Designing a minibinder against an SCP2 domain-containing protein

The target is an SCP2 domain-containing protein from a Gammaproteobacteria bacterium: MSASERKVAFASPEWVEIATEALEKLVAEHGEEGTAYSVCEAFVDGPAEFADEDGFAAWHFYVDGKNVRVSTGRESNVDIWLQGTYELALSGARVVYTPELLAEWEKNPPKRPDDANMKVEGDVKTLPTYLSELHNILAVQTA

The starting binder, our first reference, is: DEDDEDDEVKKHFAQIILKEFKEENPDIDEGEIDDEELILFLFNYFPFFYAVDFLKDFLKILRRRRRRRR

The two are predicted to dock like this:
């Protein structure tokens, strides 16, 4: 891939378009018929250009079998709500996690930010593990 | 086998995060640690979706420790 590949702002509408494409591929490959779940990811104090009237930069999605529906914005009628502060979440959103990076963390654990806006609602243990592949795919395109 | 290697990496991460949690909460008995607190702590270290793969192993390790103490 060329070094000129575009980067888009974290959790922006353009970022959500990229996230939609990645999620559709993962769900097409790993999704199971008869399994359904929904997630909203919301970040407090998002950039004014795309944050909602309460300052949230957010997106949410529904998975049903191999079908995906994604939207921008907050939605409370979901199984899982994931909330954090935009600026704090951004520092991790740009990072590609590799075995080499994780080995360095063992030697020099990073200082953990204390995010007072961190909130998790719903049983996150029910989320399929293939969602973990979403992060690195998006991180390479996140600004 | 490949599954054993994945388990070992996940256990290592869980131990690192638990160690950091105990350093920040030195008065809390390990057997009394609340799952919800550890989940929030994990998510302060890792982006939400990246952490999903480790979450089940993280809680499995914690449950094994609780059983050994009981």
């Amino acid at each position: 891939m060329s070094a000129s590949e575009r980067k888009v702002a974290f959790a922006s509408p353009e970022w959500v378009e990229i996230a939609t494409e990645a999620l559709e591929k993962l769900v097409a490959e790993h999704g199971e018929e008869g399994t359904a779940y929904s997630v909203c990811e919301a970040f407090v104090d998002g950039p004014a250009e795309f944050a909602d009237e309460d300052g949230f930069a957010a997106w949410h999605f529904y998975v049903d079998g191999k079908n995906v529906r994604v939207s921008t914005g907050r939605e409370s009628n979901v199984d899982i709500w994931l909330q954090g502060t935009y600026e704090l979440a951004l520092s991790g959103a740009r990072v590609v996690y590799t075995p080499e990076l994780l080995a360095e963390w063992e030697k020099n654990p990073p200082k953990r930010p204390d995010d007072a806006n961190m909130k998790v609602e719903g049983d996150v243990k029910t989320l399929p593990t293939y969602l973990s592949e979403l992060h690195n795919i998006l991180a390479v395109q996140t600004a | 086998d490949e599954d054993d290697e994945d388990d070992e990496v996940k256990k290592h991460f869980a131990q690192i995060i638990l160690k950091e949690f105990k350093e920040e909460n030195p008065d809390i008995d390990e057997g009394e640690i609340d799952d919800e607190e550890l989940i929030l702590f994990l998510f302060n270290y890792f982006p939400f979706f990246y952490a999903v793969d480790f979450l089940k192993d993280f809680l499995k390790i914690l449950r094994r420790r609780r059983r050994r103490r009981r």

All structures and effects here come from computation, and none from experiment.

1. Together, E24K, N44D, F48L and D53N likely disfavor complex formation, and strongly. In the reference, the binder's E24 forms a salt bridge with the target's R112, and its F48 rests against the target's F43, L82 and M118. The variant has no reliable pose. Reversing a charge beside an arginine may contribute, but we cannot separate the changes.

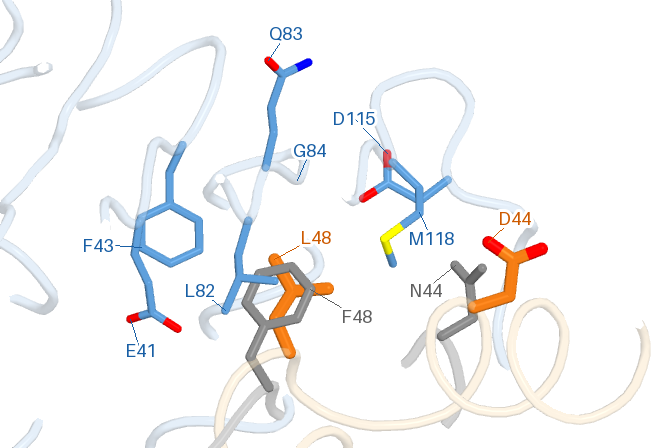
F48L and N44D near the target's E41, F43, L82 and M118, with old side chains gray, new ones orange and target residues blue. These views use one predicted model apiece and draw its polar contacts as dashes; the discussion ignores those that don't recur across predictions.

2. Our summary for N44A, F49S, D53E and R63L: a predicted setback. The binder's F49 lies against a largely hydrophobic target patch that includes F61, L82, L131 and L134. A small, polar serine would cover it poorly, though the model offers no dependable complex to check.

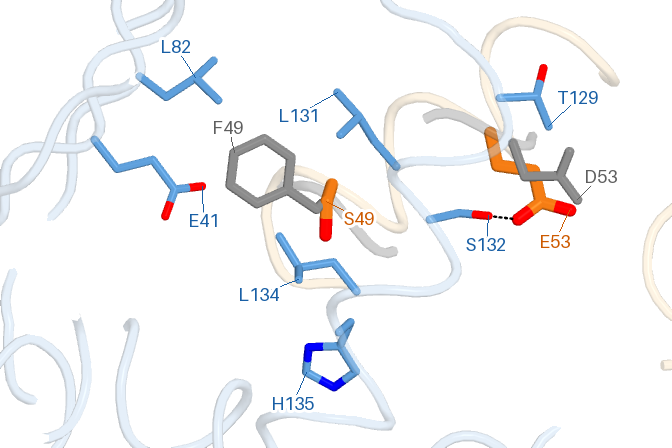
F49S and D53E with the target's L82, T129, L131 and L134.

3. In terms of binding the target, F13A, F41T, N44Q and V52N presumably make the binder far inferior to the reference. The binder's F13, F41 and V52 contact the target's L102, R112 and L127, respectively. All become smaller or more polar, which may explain why the docking turns uncertain.

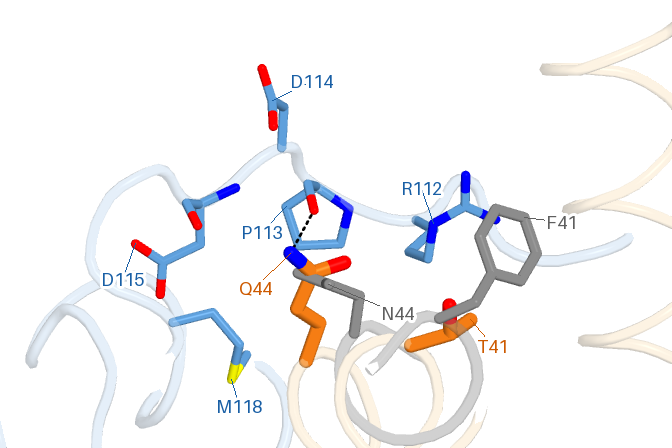
N44Q and F41T beside the target's R112, D114 and M118.

4. The Y45I and P47A changes are predicted to hurt binding badly. The binder's Y45 leans on the target's R112, while P47 meets its G92, Y97 and H135. No trustworthy pose remains. Proline restricts the backbone, so alanine may loosen this binder loop, although losing the tyrosine could matter as much.

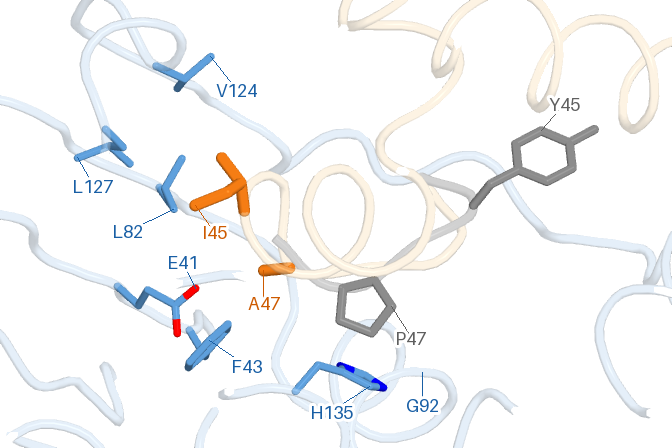
P47A and Y45I with the target's F43, L82, G92 and H135.

5. From what the model says, N44L, Y45T, P47G and F49L likely diminish binding. Again the binder gives up its tyrosine and loop proline, the latter for flexible glycine, and again it cannot be placed with confidence. We learn little about leucine at 49 by itself.

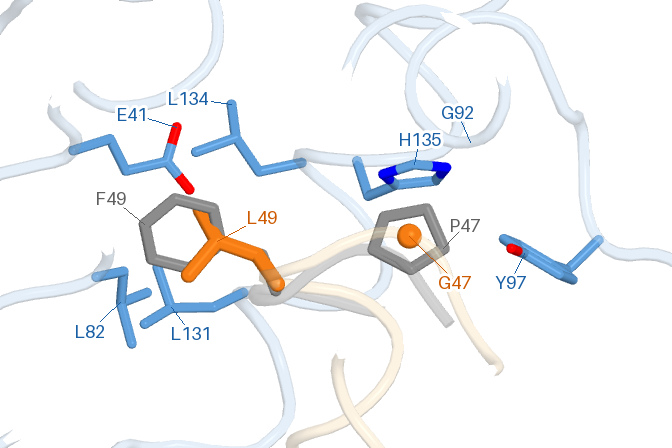
F49L and P47G near the target's L82, G92, Y97 and H135.

6. F13W and V52H likely leave complex formation about unaffected. The tryptophan keeps the contact with the target's L102, hydrogen bonds to its backbone and reaches W105, E106 and P109. The histidine hydrogen bonds to the target backbone at V124 and L127. But the binder's E24 and F41 let go of the target's R112, so gains and losses may cancel.

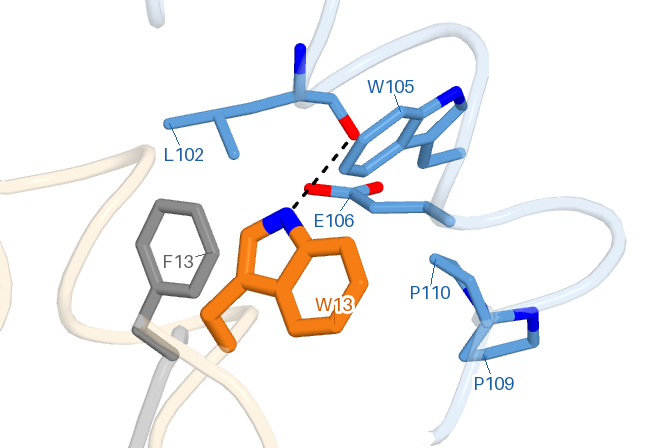
F13W against the target's L102, W105, E106 and P109.

7. For L40M, Y50L, D53V and R63K, the summary is an expected setback. On the target, the methionine adds M118, the leucine adds S132 while keeping Y97 and H135, and the valine settles against T129 and S132. Meanwhile, the binder's F43 and L55 leave the target's V124. These contacts do not clearly explain the decline.

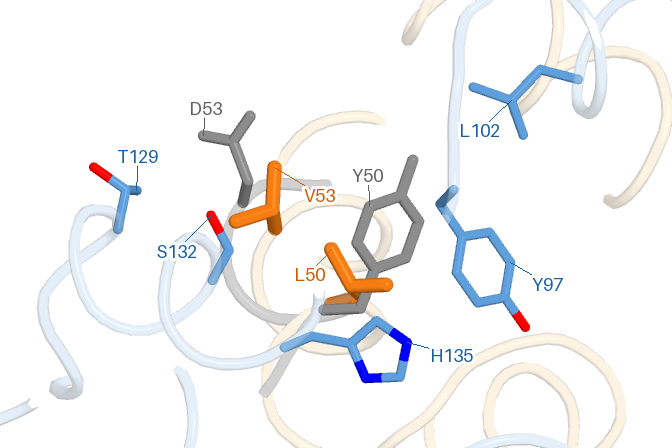
Y50L and D53V with the target's Y97, T129, S132 and H135.

8. For binding, E20V, L40R, F49L and L59I presumably make the design superior to the reference. The arginine hydrogen bonds to the backbone of the target's M118. The leucine touches less of the target than phenylalanine did, retaining E41 and F61, while binder positions 20 and 59 only graze it. Elsewhere, the binder's V9 reaches the target's P99, and its K10 hydrogen bonds to S132, so the benefit may be indirect. This variant becomes the reference.

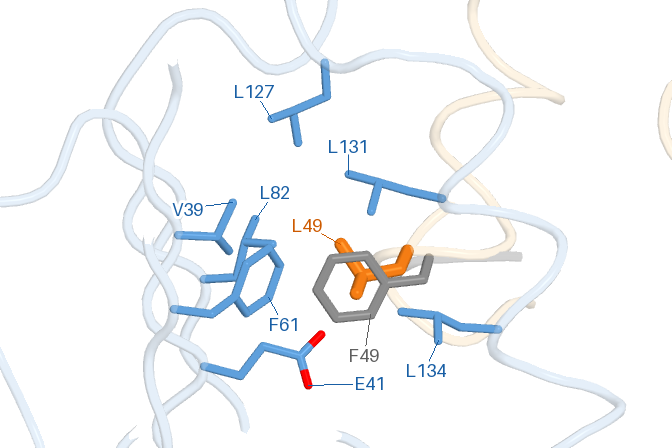
F49L among the target's V39, E41, F61 and L82.

9. The F43W, P47Q, D53E and L55W changes are expected to hurt binding severely. The binder's F43 and L55 both lie against the target's V124, and P47 sits by its G92. Larger side chains may crowd these sites, but without a credible pose that is only an inference.

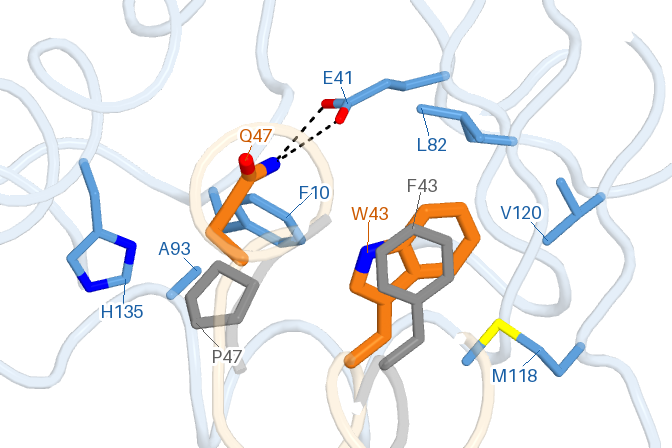
F43W and P47Q near the target's L82, M118, V120 and H135.

10. According to the model, N44H and D53N likely have little effect on binding. Where the binder's N44 only brushed the target, histidine contacts K111 and hydrogen bonds to D114 and the R112 backbone. Binder position 53 trades the target's T129 for S132. The binder's Y45 loses the target's R112, and its D6 and D7 approach the like-charged E133, perhaps offsetting the gains. We keep the reference.

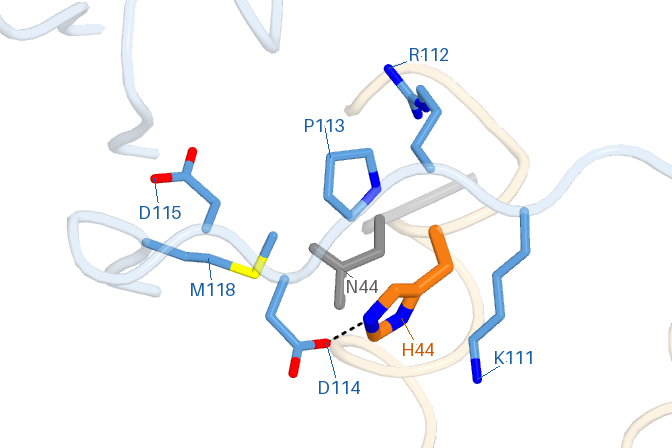
N44H beside the target's K111, R112 and D114.

11. V9I and H12G likely favor complex formation. Isoleucine keeps valine's contact with the target's P99, whereas glycine nearly abandons the one histidine made with the target's L102. Less bulk might let the binder's first helix sit more comfortably, but the contacts do not settle this. We carry both changes forward.

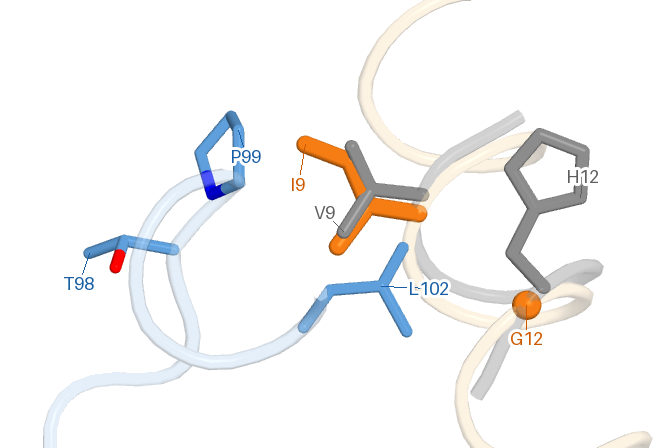
V9I and H12G with the target's T98, P99 and L102.

12. Summing up I17M, R40I, F48P and D53V: a predicted improvement. Aspartate at 53 touched only the target's T129, while valine also reaches L127, L131 and S132, a partly hydrophobic surface that plausibly suits it. Methionine, isoleucine and proline retain the target's W105, M118 and F43, respectively, and proline may fit well at the start of the binder's third helix. D53V also appeared in variant 7, so it is no guarantee of a gain. This is our new reference.

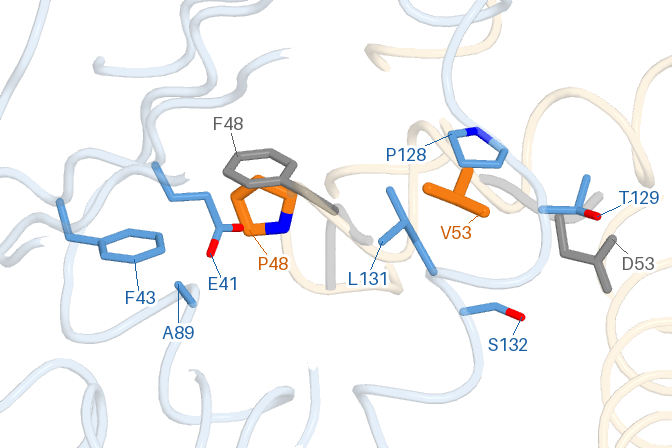
F48P and D53V near the target's F43, T129, L131 and S132.

13. As for binding, F13Y, Y45W, Y50W and K56F presumably leave the design far inferior to the reference. Binder positions 13 and 50 keep their partners, but tryptophan at 45 loses the target's W105 and P109 and the backbone hydrogen bond to R112. Phenylalanine cannot replace the lysine's hydrogen bonds to the target backbone at K125 and L127. The whole binder shifts, possibly to accommodate the larger rings.

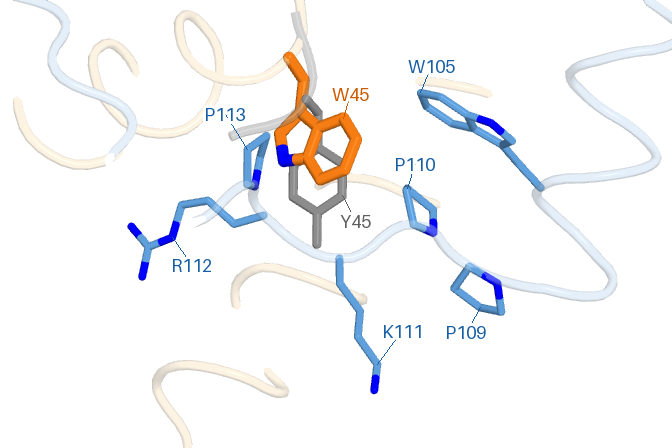
Y45W with the target's W105, P109, P110 and R112.

14. The I39F and N44L changes are computed to hurt binding considerably. In this reference, the binder's N44 hydrogen bonds to the target's D114 and R112 backbone. Leucine, with no polar side-chain group, merely rests on R112 and M118. Phenylalanine trades the target's M118 for L82 and V124. The lost hydrogen bonds are a plausible cause, though neither change is tested alone.

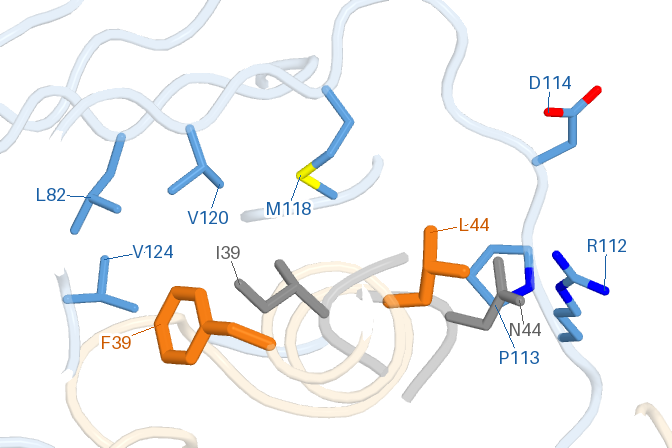
N44L and I39F among the target's R112, D114, M118 and V124.

15. Going by the model, F13M, Y45R, P48S and L49V likely diminish binding sharply. Arginine gains a salt bridge with the target's D114 but gives up tyrosine's contacts with W105, P109, P110 and K111. Methionine also loses the target's W105, serine leaves its F43, and valine keeps leucine's partners. The new charge pair apparently cannot make up for the lost packing.

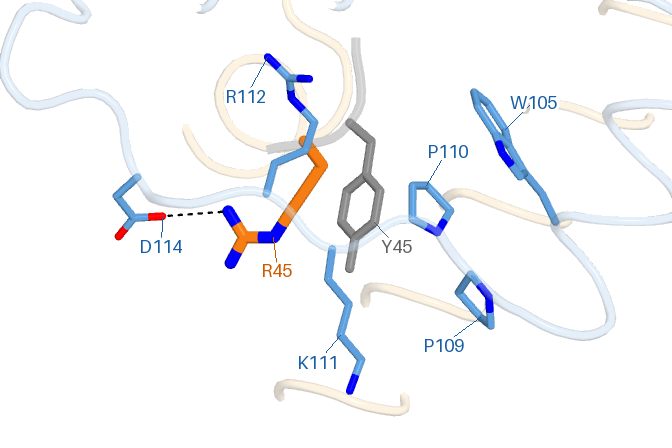
Y45R near the target's W105, P110 and D114.

16. F13A, I40E, P47L and P48A likely disfavor complex formation by a wide margin. They remove the ring that meets the target's Y97, L102 and W105, put a charge where isoleucine met its M118, and replace both neighboring binder prolines. Any of these could explain why no convincing pose emerges.

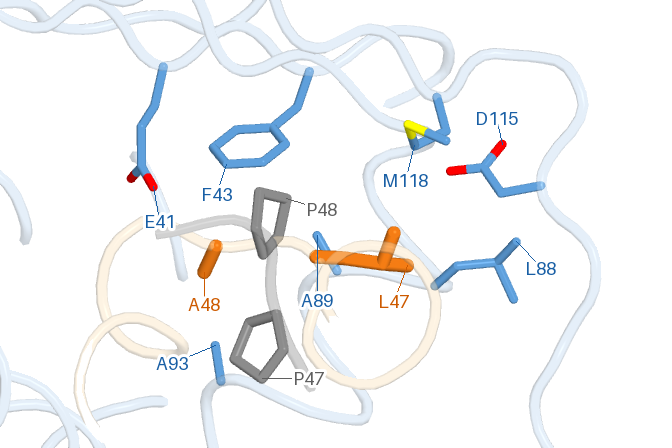
P47L and P48A with the target's F43, A89, A93 and M118.

The best design overall is variant 12, predicted to bind far better than the start and with a confidently modelled interface: DEDDEDDEIKKGFAQIMLKVFKEENPDIDEGEIDDEELIIFLFNYFPPLYAVVFLKDFIKILRRRRRRRR

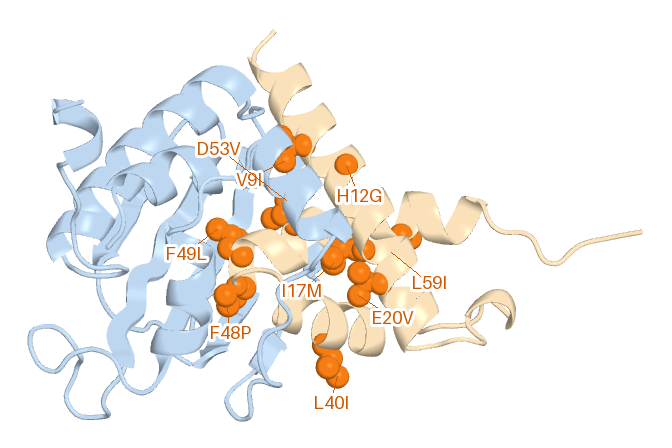
The final complex, with the target pale blue, the binder pale orange and side chains that differ from the start as orange spheres.

So what does this target want? Since the changes come in groups, each preference is tentative. The predictions favor aromatic rings at binder positions 13, 45, 46 and 50, against the target's Y97, L102, W105, P110 and H135. They favor hydrophobic side chains at 39, 40 and 43 over the target's M118 and V120, and aliphatic ones at 9, 49, 52 and 53, facing its P99, L82, V124 and L127. Glycine suffices at binder position 12.

They also favor prolines at binder positions 47 and 48, a hydrogen-bonding side chain at 44 for the target's D114, and lysine at 56 for the target backbone at K125 and L127. The binder's E24 and D35 add salt bridges with the target's K111 and K125.

The predictions argue against replacing the binder's Y45 or P47, shrinking its F13, putting leucine at 44, or introducing several bulky rings at once. Extra contacts alone do not ensure better predicted binding.